Researcher: A valine on one strand of our target, a DUF4138 domain-containing protein from Pinibacter, is ringed by side chains of the starting nanobody.

The target sequence is: MKHLFLFLLIASGATSYAQTTADSAIKVSYSSNLPQIKQPAYYLNGQFIGSSLQSINIKMIENITVLKEIDSVNGVQYNGKILITTKANYVPKLISLNEFKFKYTNIADKSVLFMIDGGIVNADYDKYLVDENNVFHVFVDEVNNPKEKLRLVVVKLLTKTDENIKNYNEVRIRSLGVPVKQ

The starting nanobody is: QVQLVESGGGPVEAGGSLRLSCAASGRTDDSLVLAWFRQAPGKEREFLSVLFWSLNITSIADSVKGRFTMSRDPAKITVYLQMNGLKPEDTAVYYCAAISLYNPGLNIEPEAFYDWGQGTQVTVSS

Structure prediction before any mutation:
């Protein structure tokens, strides 16, 4: 679930069960207390992809069909089906997130955390497919909490949205001292 | 926050046609997805159709395919539901709803949609 989606759920009604000490400042919301909305199963050109529209280049979509029926894939129940076809001149290059890590990075760590466009991916990384043609930047970062002896490698993917490319160029140009125009 | 205003409901005789409109305003960007739902008395909200605004792609539920079509007017961020061959069982309140294209909860359950219009009544008489 995306951070923006969780925030909107809290604003719309989910906040009614998130509790802080009465009259105090900080409100605490737990994702485990939000209504569980099962995701639909996504299919790209007939192939189950274990991911969402975020993982593909939406500009190359020819058609989307939304079906109500409940779907079960590899023992996992999905609420609905999203059938996606691409334009004839576009061939997605689907690989799993773990295959992506192996192909594009030299990370030795067995376990990493994936993020796509700032969102944590909570899935089986051997089965969550991404179109590698839709990724333009990979940032390998490290979360460190030495007191708790926690070290976690984070693989951050940016997809080829106009906003991501603009924001990436703006940050890079600012570090060089030149304003970014978009 | 997308504000949604439905219009075009009313009485109609069986076999007739109506066109519903939903005007969207507020925070409307390229991720905008607009959907039509209906709720008959004593029933749960039923998904009818969805339009992906930036892509101009629609999907229609099988229960109304061939009778209902969804379209847009890009000049005024408005979607339409053209309803033909209306039957008494189409009597319901019709709702427009909004969600983001990138929302991982993008499904046909009403709970996944952020913003709702007030609804417009359609009554089909025999």
């Amino acid at each position: 679930m995306k951070h923006l989606f969780l925030f909107l759920l809290i604003a719309s009604g989910a906040t009614s069960y998130a509790q802080t000490t009465a009259d105090s400042a900080i409100k605490v919301s737990y994702s485990s207390n939000l209504p569980q909305i099962k995701q639909p199963a996504y299919y790209l050109n007939g192939q189950f992809i274990g991911s969402s529209l975020q993982s593909i280049n939406i500009k190359m979509i020819e058609n989307i069909t939304v079906l109500k029926e409940i779907d079960s894939v590899n023992g996992v129940q999905y609420n609905g089906k999203i059938l996606i076809t691409t334009k004839a001149n576009y061939v997605p290059k689907l690989i799993s997130l773990n295959e992506f890590k192996f192909k594009y990075t030299n990370i030795a760590d067995k376990s990493v955390l994936f993020m796509i466009d700032g969102g944590i991916v909570n899935a089986d990384y051997d089965k969550y497919l991404v179109d590698e043609n839709n990724v333009f930047h990979v940032f390998v970062d490290e979360v460190n909490n030495p007191k708790e002896k926690l070290r976690l490698v984070v693989v951050k993917l940016l997809t080829k949205t106009d906003e991501n490319i603009k924001n990436y160029n703006e940050v890079r140009i600012r570090s060089l001292g030149v304003p970014v125009k978009q | 926050q997308v504000q949604l205003v439905e219009s075009g409901g009313g009485p109609v005789e069986a076999g007739g046609s109506l066109r519903l409109s939903c005007a969207a305003s507020g925070r409307t960007d390229d991720s905008l997805v607009l959907a039509w739902f209906r709720q008959a008395p004593g029933k749960e909200r039923e998904f009818l159709s969805v339009l992906f605004w930036s892509l101009n792609i629609t999907s229609i539920a099988d229960s109304v395919k061939g009778r209902f079509t969804m379209s847009r007017d890009p000049a005024k961020i408005t979607v339409y539901l053209q309803m033909n061959g209306l039957k008494p069982e189409d009597t319901a309140v019709y709702y427009c709803a909004a969600i983001s294209l990138y929302n991982p909860g993008l499904n046909i359950e009403p709970e996944a949609f952020y913003d709702w219009g007030q609804g417009t009544q359609v009554t089909v008489s025999s």

What holds them together?

Modeller: That valine is Val66, numbering sequentially along each chain. The binder's framework Phe47 and CDR2 residues Val50, Phe52 and Ser59 pack against it, as does Ile108 in CDR3. That loop also reaches the target's Leu53, Ile58 and Pro40. Structures and binding changes alike come from computation, not measurement. Each mutant is compared with the parent, the best design so far.

Researcher: In the binder's CDR3, how does Pro104 to Asn, Gly105 to Phe and Leu106 to Asn stack up against the parent?

Modeller: Behind it, as predicted. The binder shifts, and position 104 loses the target's Met1 and Lys2. Phe105 reaches target Tyr42 and Ile82, and Asn106 meets Gln39, but no single change can be blamed.

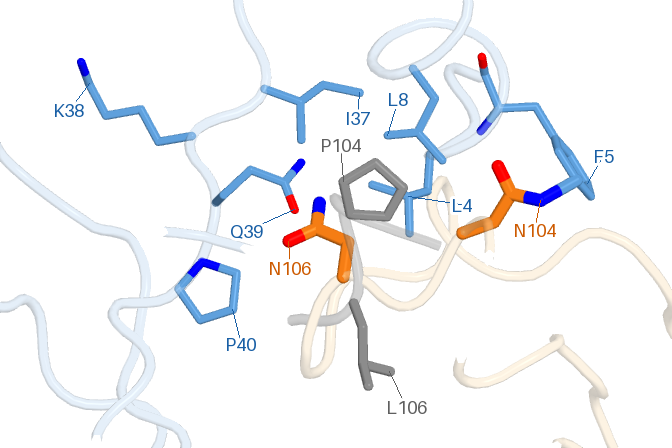
Leu106 to Asn and Pro104 to Asn near target Ile37 through Pro40, with old side chains gray, new ones orange and target residues blue. The close-ups each come from a single predicted structure, whose polar contacts are dashed; only those that persist from model to model count as bonds in the text.

Researcher: Does Ile108 to Gly compromise binding?

Modeller: Yes, severely in the prediction. Ile108 packs against the target's Val66 and Lys68, and without it no reliable pose emerges. Glycine probably leaves that surface uncovered and loosens the loop.

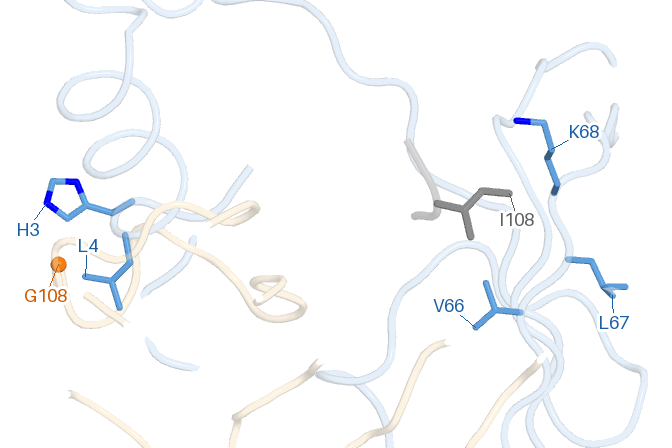
Ile108 to Gly, overlaid on the parent's pose, beside target Val66, Leu67 and Lys68.

Researcher: Any binding penalty from Leu101 to Ile, Leu106 to Asn and Ile108 to Gly together?

Modeller: Yes, a large predicted penalty, again without a dependable pose. Leu101 normally rests on the target's Leu53 and Ile58, while Leu106 only grazes the surface. Losing Ile108 could be explanation enough.

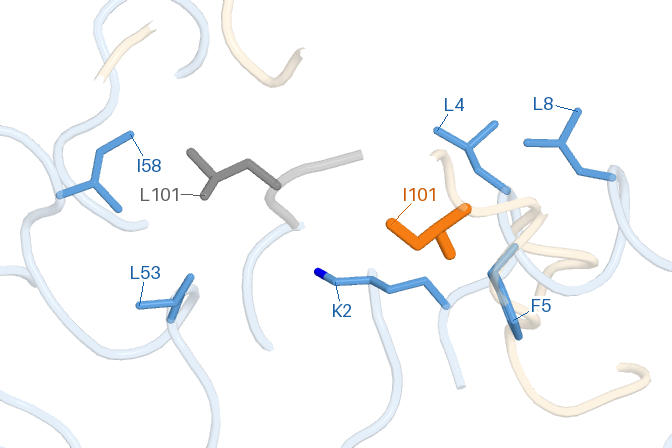
Leu101 to Ile, overlaid on the parent's pose, near target Leu53 and Ile58.

Researcher: Is the binder improved by Gly105 to Phe alone?

Modeller: It appears so in the model. Glycine has no lasting contact, whereas the ring packs on the target's Met1, Ile37, Lys38 and Gln39. The backbone of binder Pro104 also gains a hydrogen bond to target Tyr42. Phenylalanine plausibly buries more surface and steadies the loop. This mutant becomes the parent.

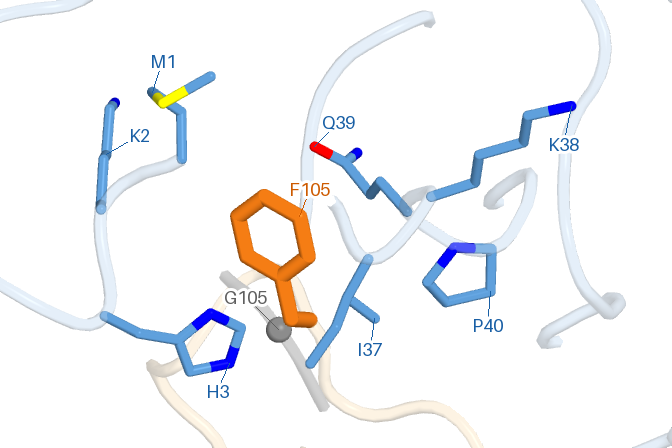
Gly105 to Phe beside target Met1, Ile37, Lys38 and Gln39.

Researcher: Do Leu55 to Phe, Pro104 to Ile and Ala112 to Thr help or hurt?

Modeller: They are predicted to hurt badly. In the parent, CDR2's Leu55 fits against target Ile58 and Ile61, Pro104 bonds to Tyr42, and Ala112 brushes Ile37. The mutant has no trustworthy pose, so the cause stays open.

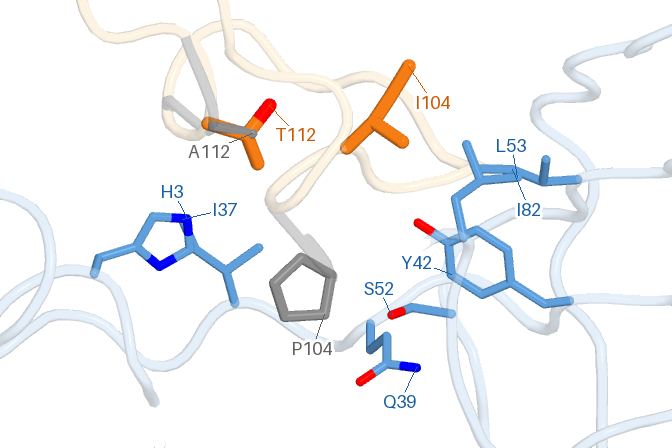
Pro104 to Ile and Ala112 to Thr, overlaid on the parent's pose, near target Ile37, Gln39 and Tyr42.

Researcher: How does Ser54 to Glu, Pro104 to Phe and Phe105 to Val compare?

Modeller: Far behind the parent in predicted binding. Phe104 keeps the Tyr42 bond and adds contacts with target Leu53 and Ile58. But the binder shifts, its Tyr102 leaves target Gln54 and Ile58, Val105 hardly makes contact, and Glu54 in CDR2 finds no partner. The new packing seems to come at the expense of the old.

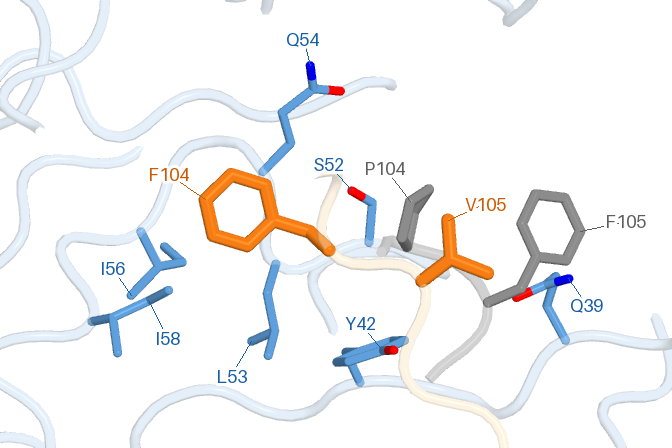
Pro104 to Phe and Phe105 to Val near target Tyr42, Leu53 and Ile58, with the parent overlaid on the new pose.

Researcher: Does Pro104 to Asn by itself compromise binding?

Modeller: Yes, the computed loss is large. The bond to target Tyr42 passes from position 104 to binder Leu106 as the pose moves. Phe105 loses target Ile37 and Lys38, and Tyr102 loses Gln54. Proline restricts the backbone, so it may be holding its neighbours in place.

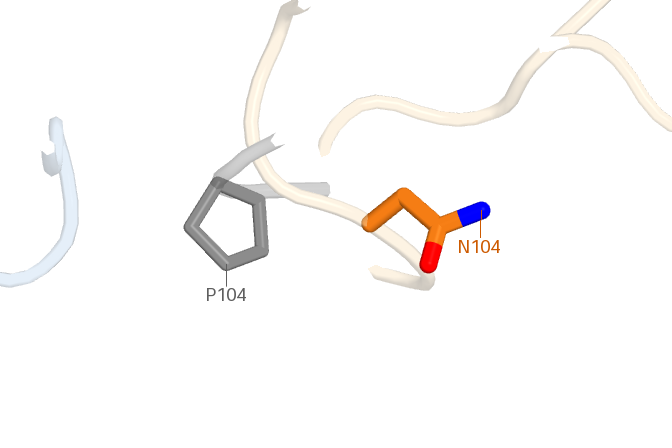
Pro104 to Asn, with the parent overlaid on the new pose and no target residue near enough to draw.

Researcher: Any penalty from Tyr102 to Trp, Asn103 to Pro and Tyr114 to Met?

Modeller: Yes, a predicted penalty. None of these new CDR3 residues keeps a stable contact, whereas Tyr102 lies on target Gln54 and Ile58. The binder moves, separating its Leu101 from Ile58, Pro104 from Tyr42 and Phe105 from Ile37. The loop's shape is probably disturbed.

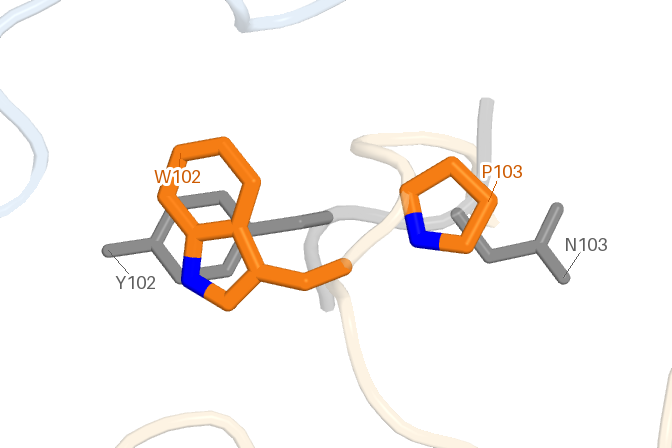
Tyr102 to Trp and Asn103 to Pro, with the parent overlaid on the new pose and no target residue within drawing range.

Researcher: Is the binder improved by Leu106 to Asn, Asn107 to Phe and Ile108 to Gly?

Modeller: Yes, by the prediction, and this becomes the parent. Asn106 trades packing on target Ile82 for Pro40 and hydrogen bonds to the backbone of Leu67 and Asn79. Position 107 moves from Pro40 to span the hydrophobic Leu53 and Val66, and Gly108's backbone bonds to Lys68. The gain comes despite Phe105 losing target Lys38 and Gln39, and binder Asp30 approaching the like-charged Asp162.

Phe107 may take over the covering of Val66, which would explain why glycine is tolerated here and not earlier. Still, the credit belongs to the combination.

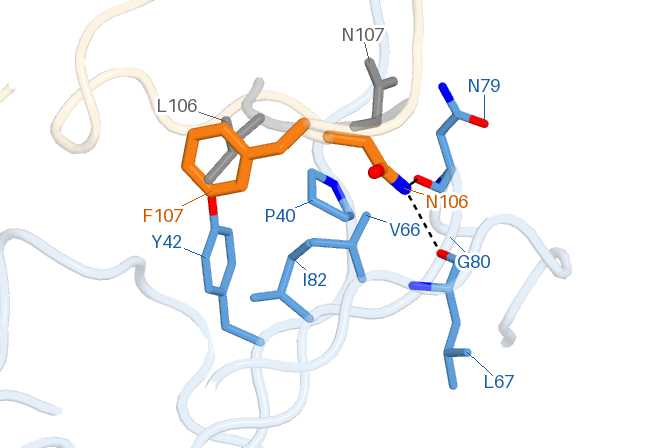
Leu106 to Asn and Asn107 to Phe among target Pro40, Val66, Leu67 and Asn79.

Researcher: Do Phe107 to Leu, Gly108 to Asp and Glu109 to Asp help or hurt?

Modeller: They hurt greatly, says the model. Asp108 forms a salt bridge with target Lys68, but the parent's Glu109 already supplies one, and the shorter Asp109 loses both it and Asn79. Leu107 misses Leu53, and the shifted binder's Phe47 and Val50 leave Val66. A relocated salt bridge apparently cannot offset the lost packing.

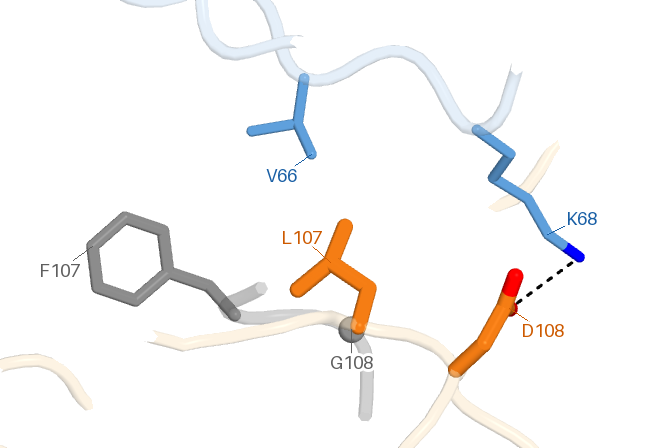
Phe107 to Leu and Gly108 to Asp beside target Val66 and Lys68, with the parent overlaid on the new pose.

Researcher: Where does Ile57 to Tyr, Leu101 to Val and Glu111 to Ile stand against the parent?

Modeller: Far behind in the prediction, with no convincing pose. CDR2's Ile57 sits on target Ile61, Asn63 and Ile64, where tyrosine may be too bulky. Valine at 101 may fall short of Leu53 and Ile58, while Glu111 only skims Ile37. Their effects cannot be separated.

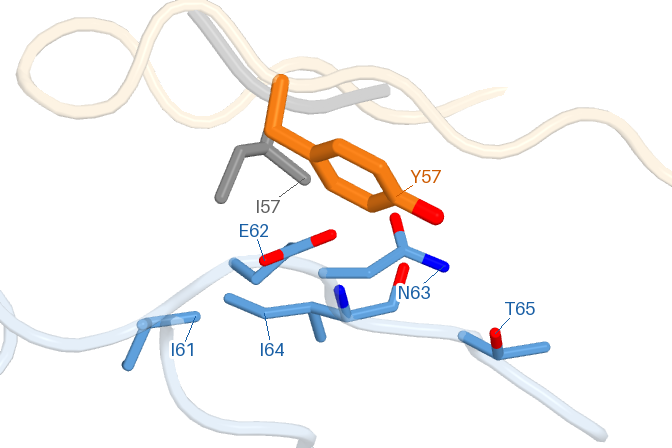
Ile57 to Tyr, overlaid on the parent's pose, along target Ile61 through Thr65.

Researcher: Does Phe107 to Val alone compromise binding?

Modeller: Yes, sharply, as modelled. Valine still touches target Val66 but cannot reach Leu53. Binder Val50 also loses Val66, and Asn106 loses its bond to Leu67. Being hydrophobic is apparently not enough: the ring's reach seems to support the surrounding contacts.

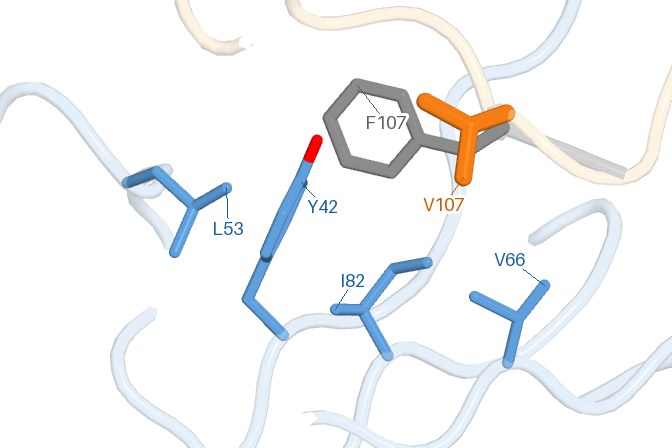
Phe107 to Val among target Tyr42, Leu53, Val66 and Ile82.

Researcher: Any penalty from Asp30 to His, Leu101 to Tyr and Phe107 to Leu?

Modeller: Yes, a heavy one is predicted. His30 in CDR1 removes the like-charge pairing with target Asp162 but makes only glancing contacts. Tyr101 keeps Leu53 and Ile58. Leu107 again misses Leu53, which fits the valine result, though it is not isolated here.

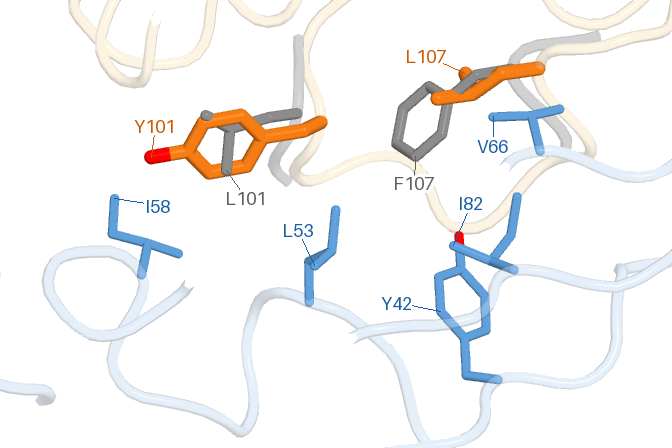
Phe107 to Leu and Leu101 to Tyr near target Leu53, Ile58 and Val66.

Researcher: Is the binder improved by Ser59 to Ala, Glu111 to Tyr and Tyr114 to Thr?

Modeller: It appears not; predicted binding worsens greatly, and the pose is uncertain. Ser59 packs on target Thr65 and Val66 and hydrogen bonds to the Val66 backbone, which alanine's side chain cannot do. The other positions have little target contact, though they could affect the loop's shape.

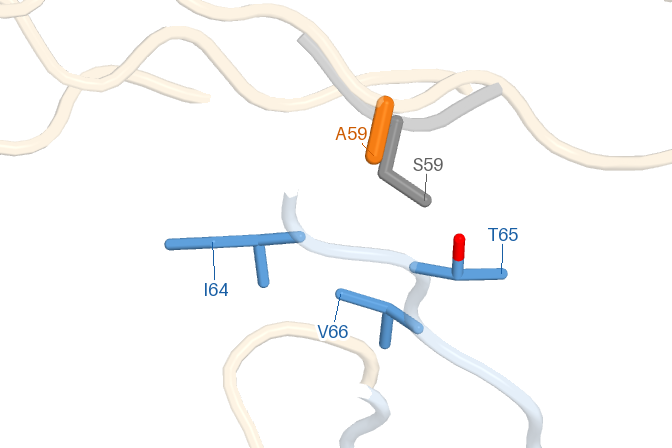
Ser59 to Ala, overlaid on the parent's pose, beside target Ile64, Thr65 and Val66.

Researcher: Do Phe52 to Trp, Phe107 to Ile and Tyr114 to Trp help or hurt?

Modeller: They hurt severely in the model, leaving no credible pose. Tryptophan might crowd Phe52's place on target Ile64, and isoleucine probably lacks the reach to span Leu53 and Val66. Tyr114 has no steady contact to lose.

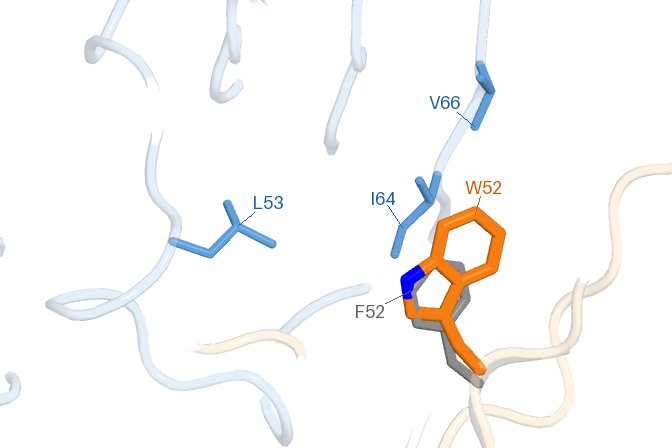
Phe52 to Trp, overlaid on the parent's pose, near target Leu53, Ile64 and Val66.

Researcher: How does Val50 to Ala, Ser59 to Asn and Asn103 to Ser stack up?

Modeller: Behind the parent, computationally. Asn59 adds a hydrogen bond to the backbone of target Ile64, and Ser103's backbone bonds to Tyr42. However, Ala50 and Phe47 lose Val66, Ile57 loses Ile64, and Gly108 loses Lys68. The added bonds seem not to repay these losses.

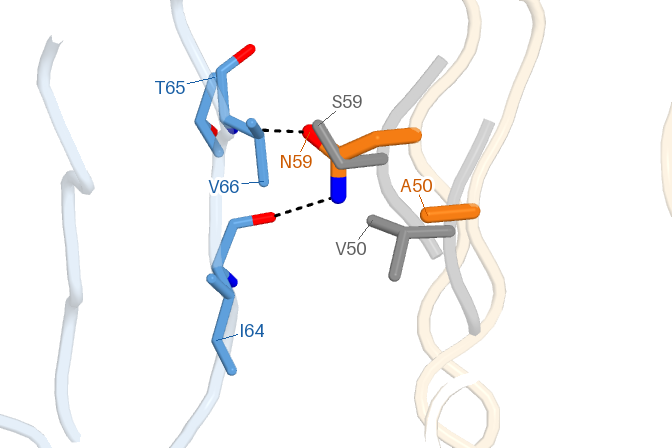
Ser59 to Asn and Val50 to Ala beside target Ile64, Thr65 and Val66.

Researcher: Which design comes out best overall?

Modeller: The one carrying Gly105 to Phe, Leu106 to Asn, Asn107 to Phe and Ile108 to Gly. It is predicted to bind far better than the start, with a confidently modelled interface.

Its sequence is: QVQLVESGGGPVEAGGSLRLSCAASGRTDDSLVLAWFRQAPGKEREFLSVLFWSLNITSIADSVKGRFTMSRDPAKITVYLQMNGLKPEDTAVYYCAAISLYNPFNFGEPEAFYDWGQGTQVTVSS

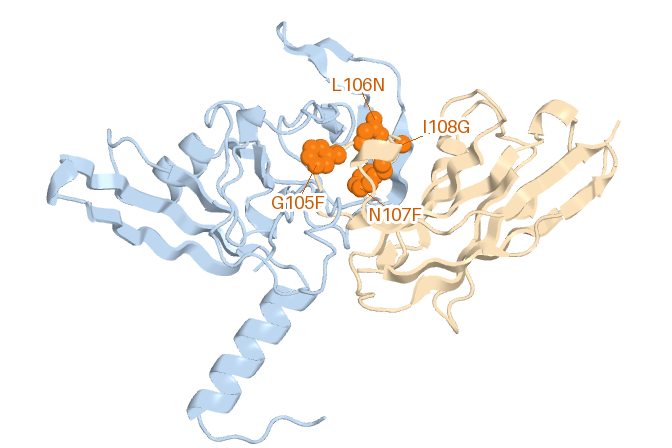
The final complex, with the target pale blue, the binder pale orange and side chains that differ from the start as orange spheres.

Researcher: What does this target want from a binder?

Modeller: The predictions favor hydrophobic cover of its Val66, Leu53, Ile58, Ile61 and Ile64. The binder supplies this through Phe47, Val50, Phe52, Leu55, Ile57, Leu101 and a ring at 107 that spans Leu53 and Val66. The single changes support Phe107, a rigid Pro104 and Phe105, which lies against target Ile37.

Around that core, the predictions favor polar partners: Ser59 and Asn106 bonding to the target's backbone, and Glu109 pairing with its Lys68. They argue against shrinking 107, replacing Pro104, or stripping the side chain from 108 without other cover for Val66. Mutants that gain a hydrogen bond or salt bridge while giving up core packing are also predicted to lose ground.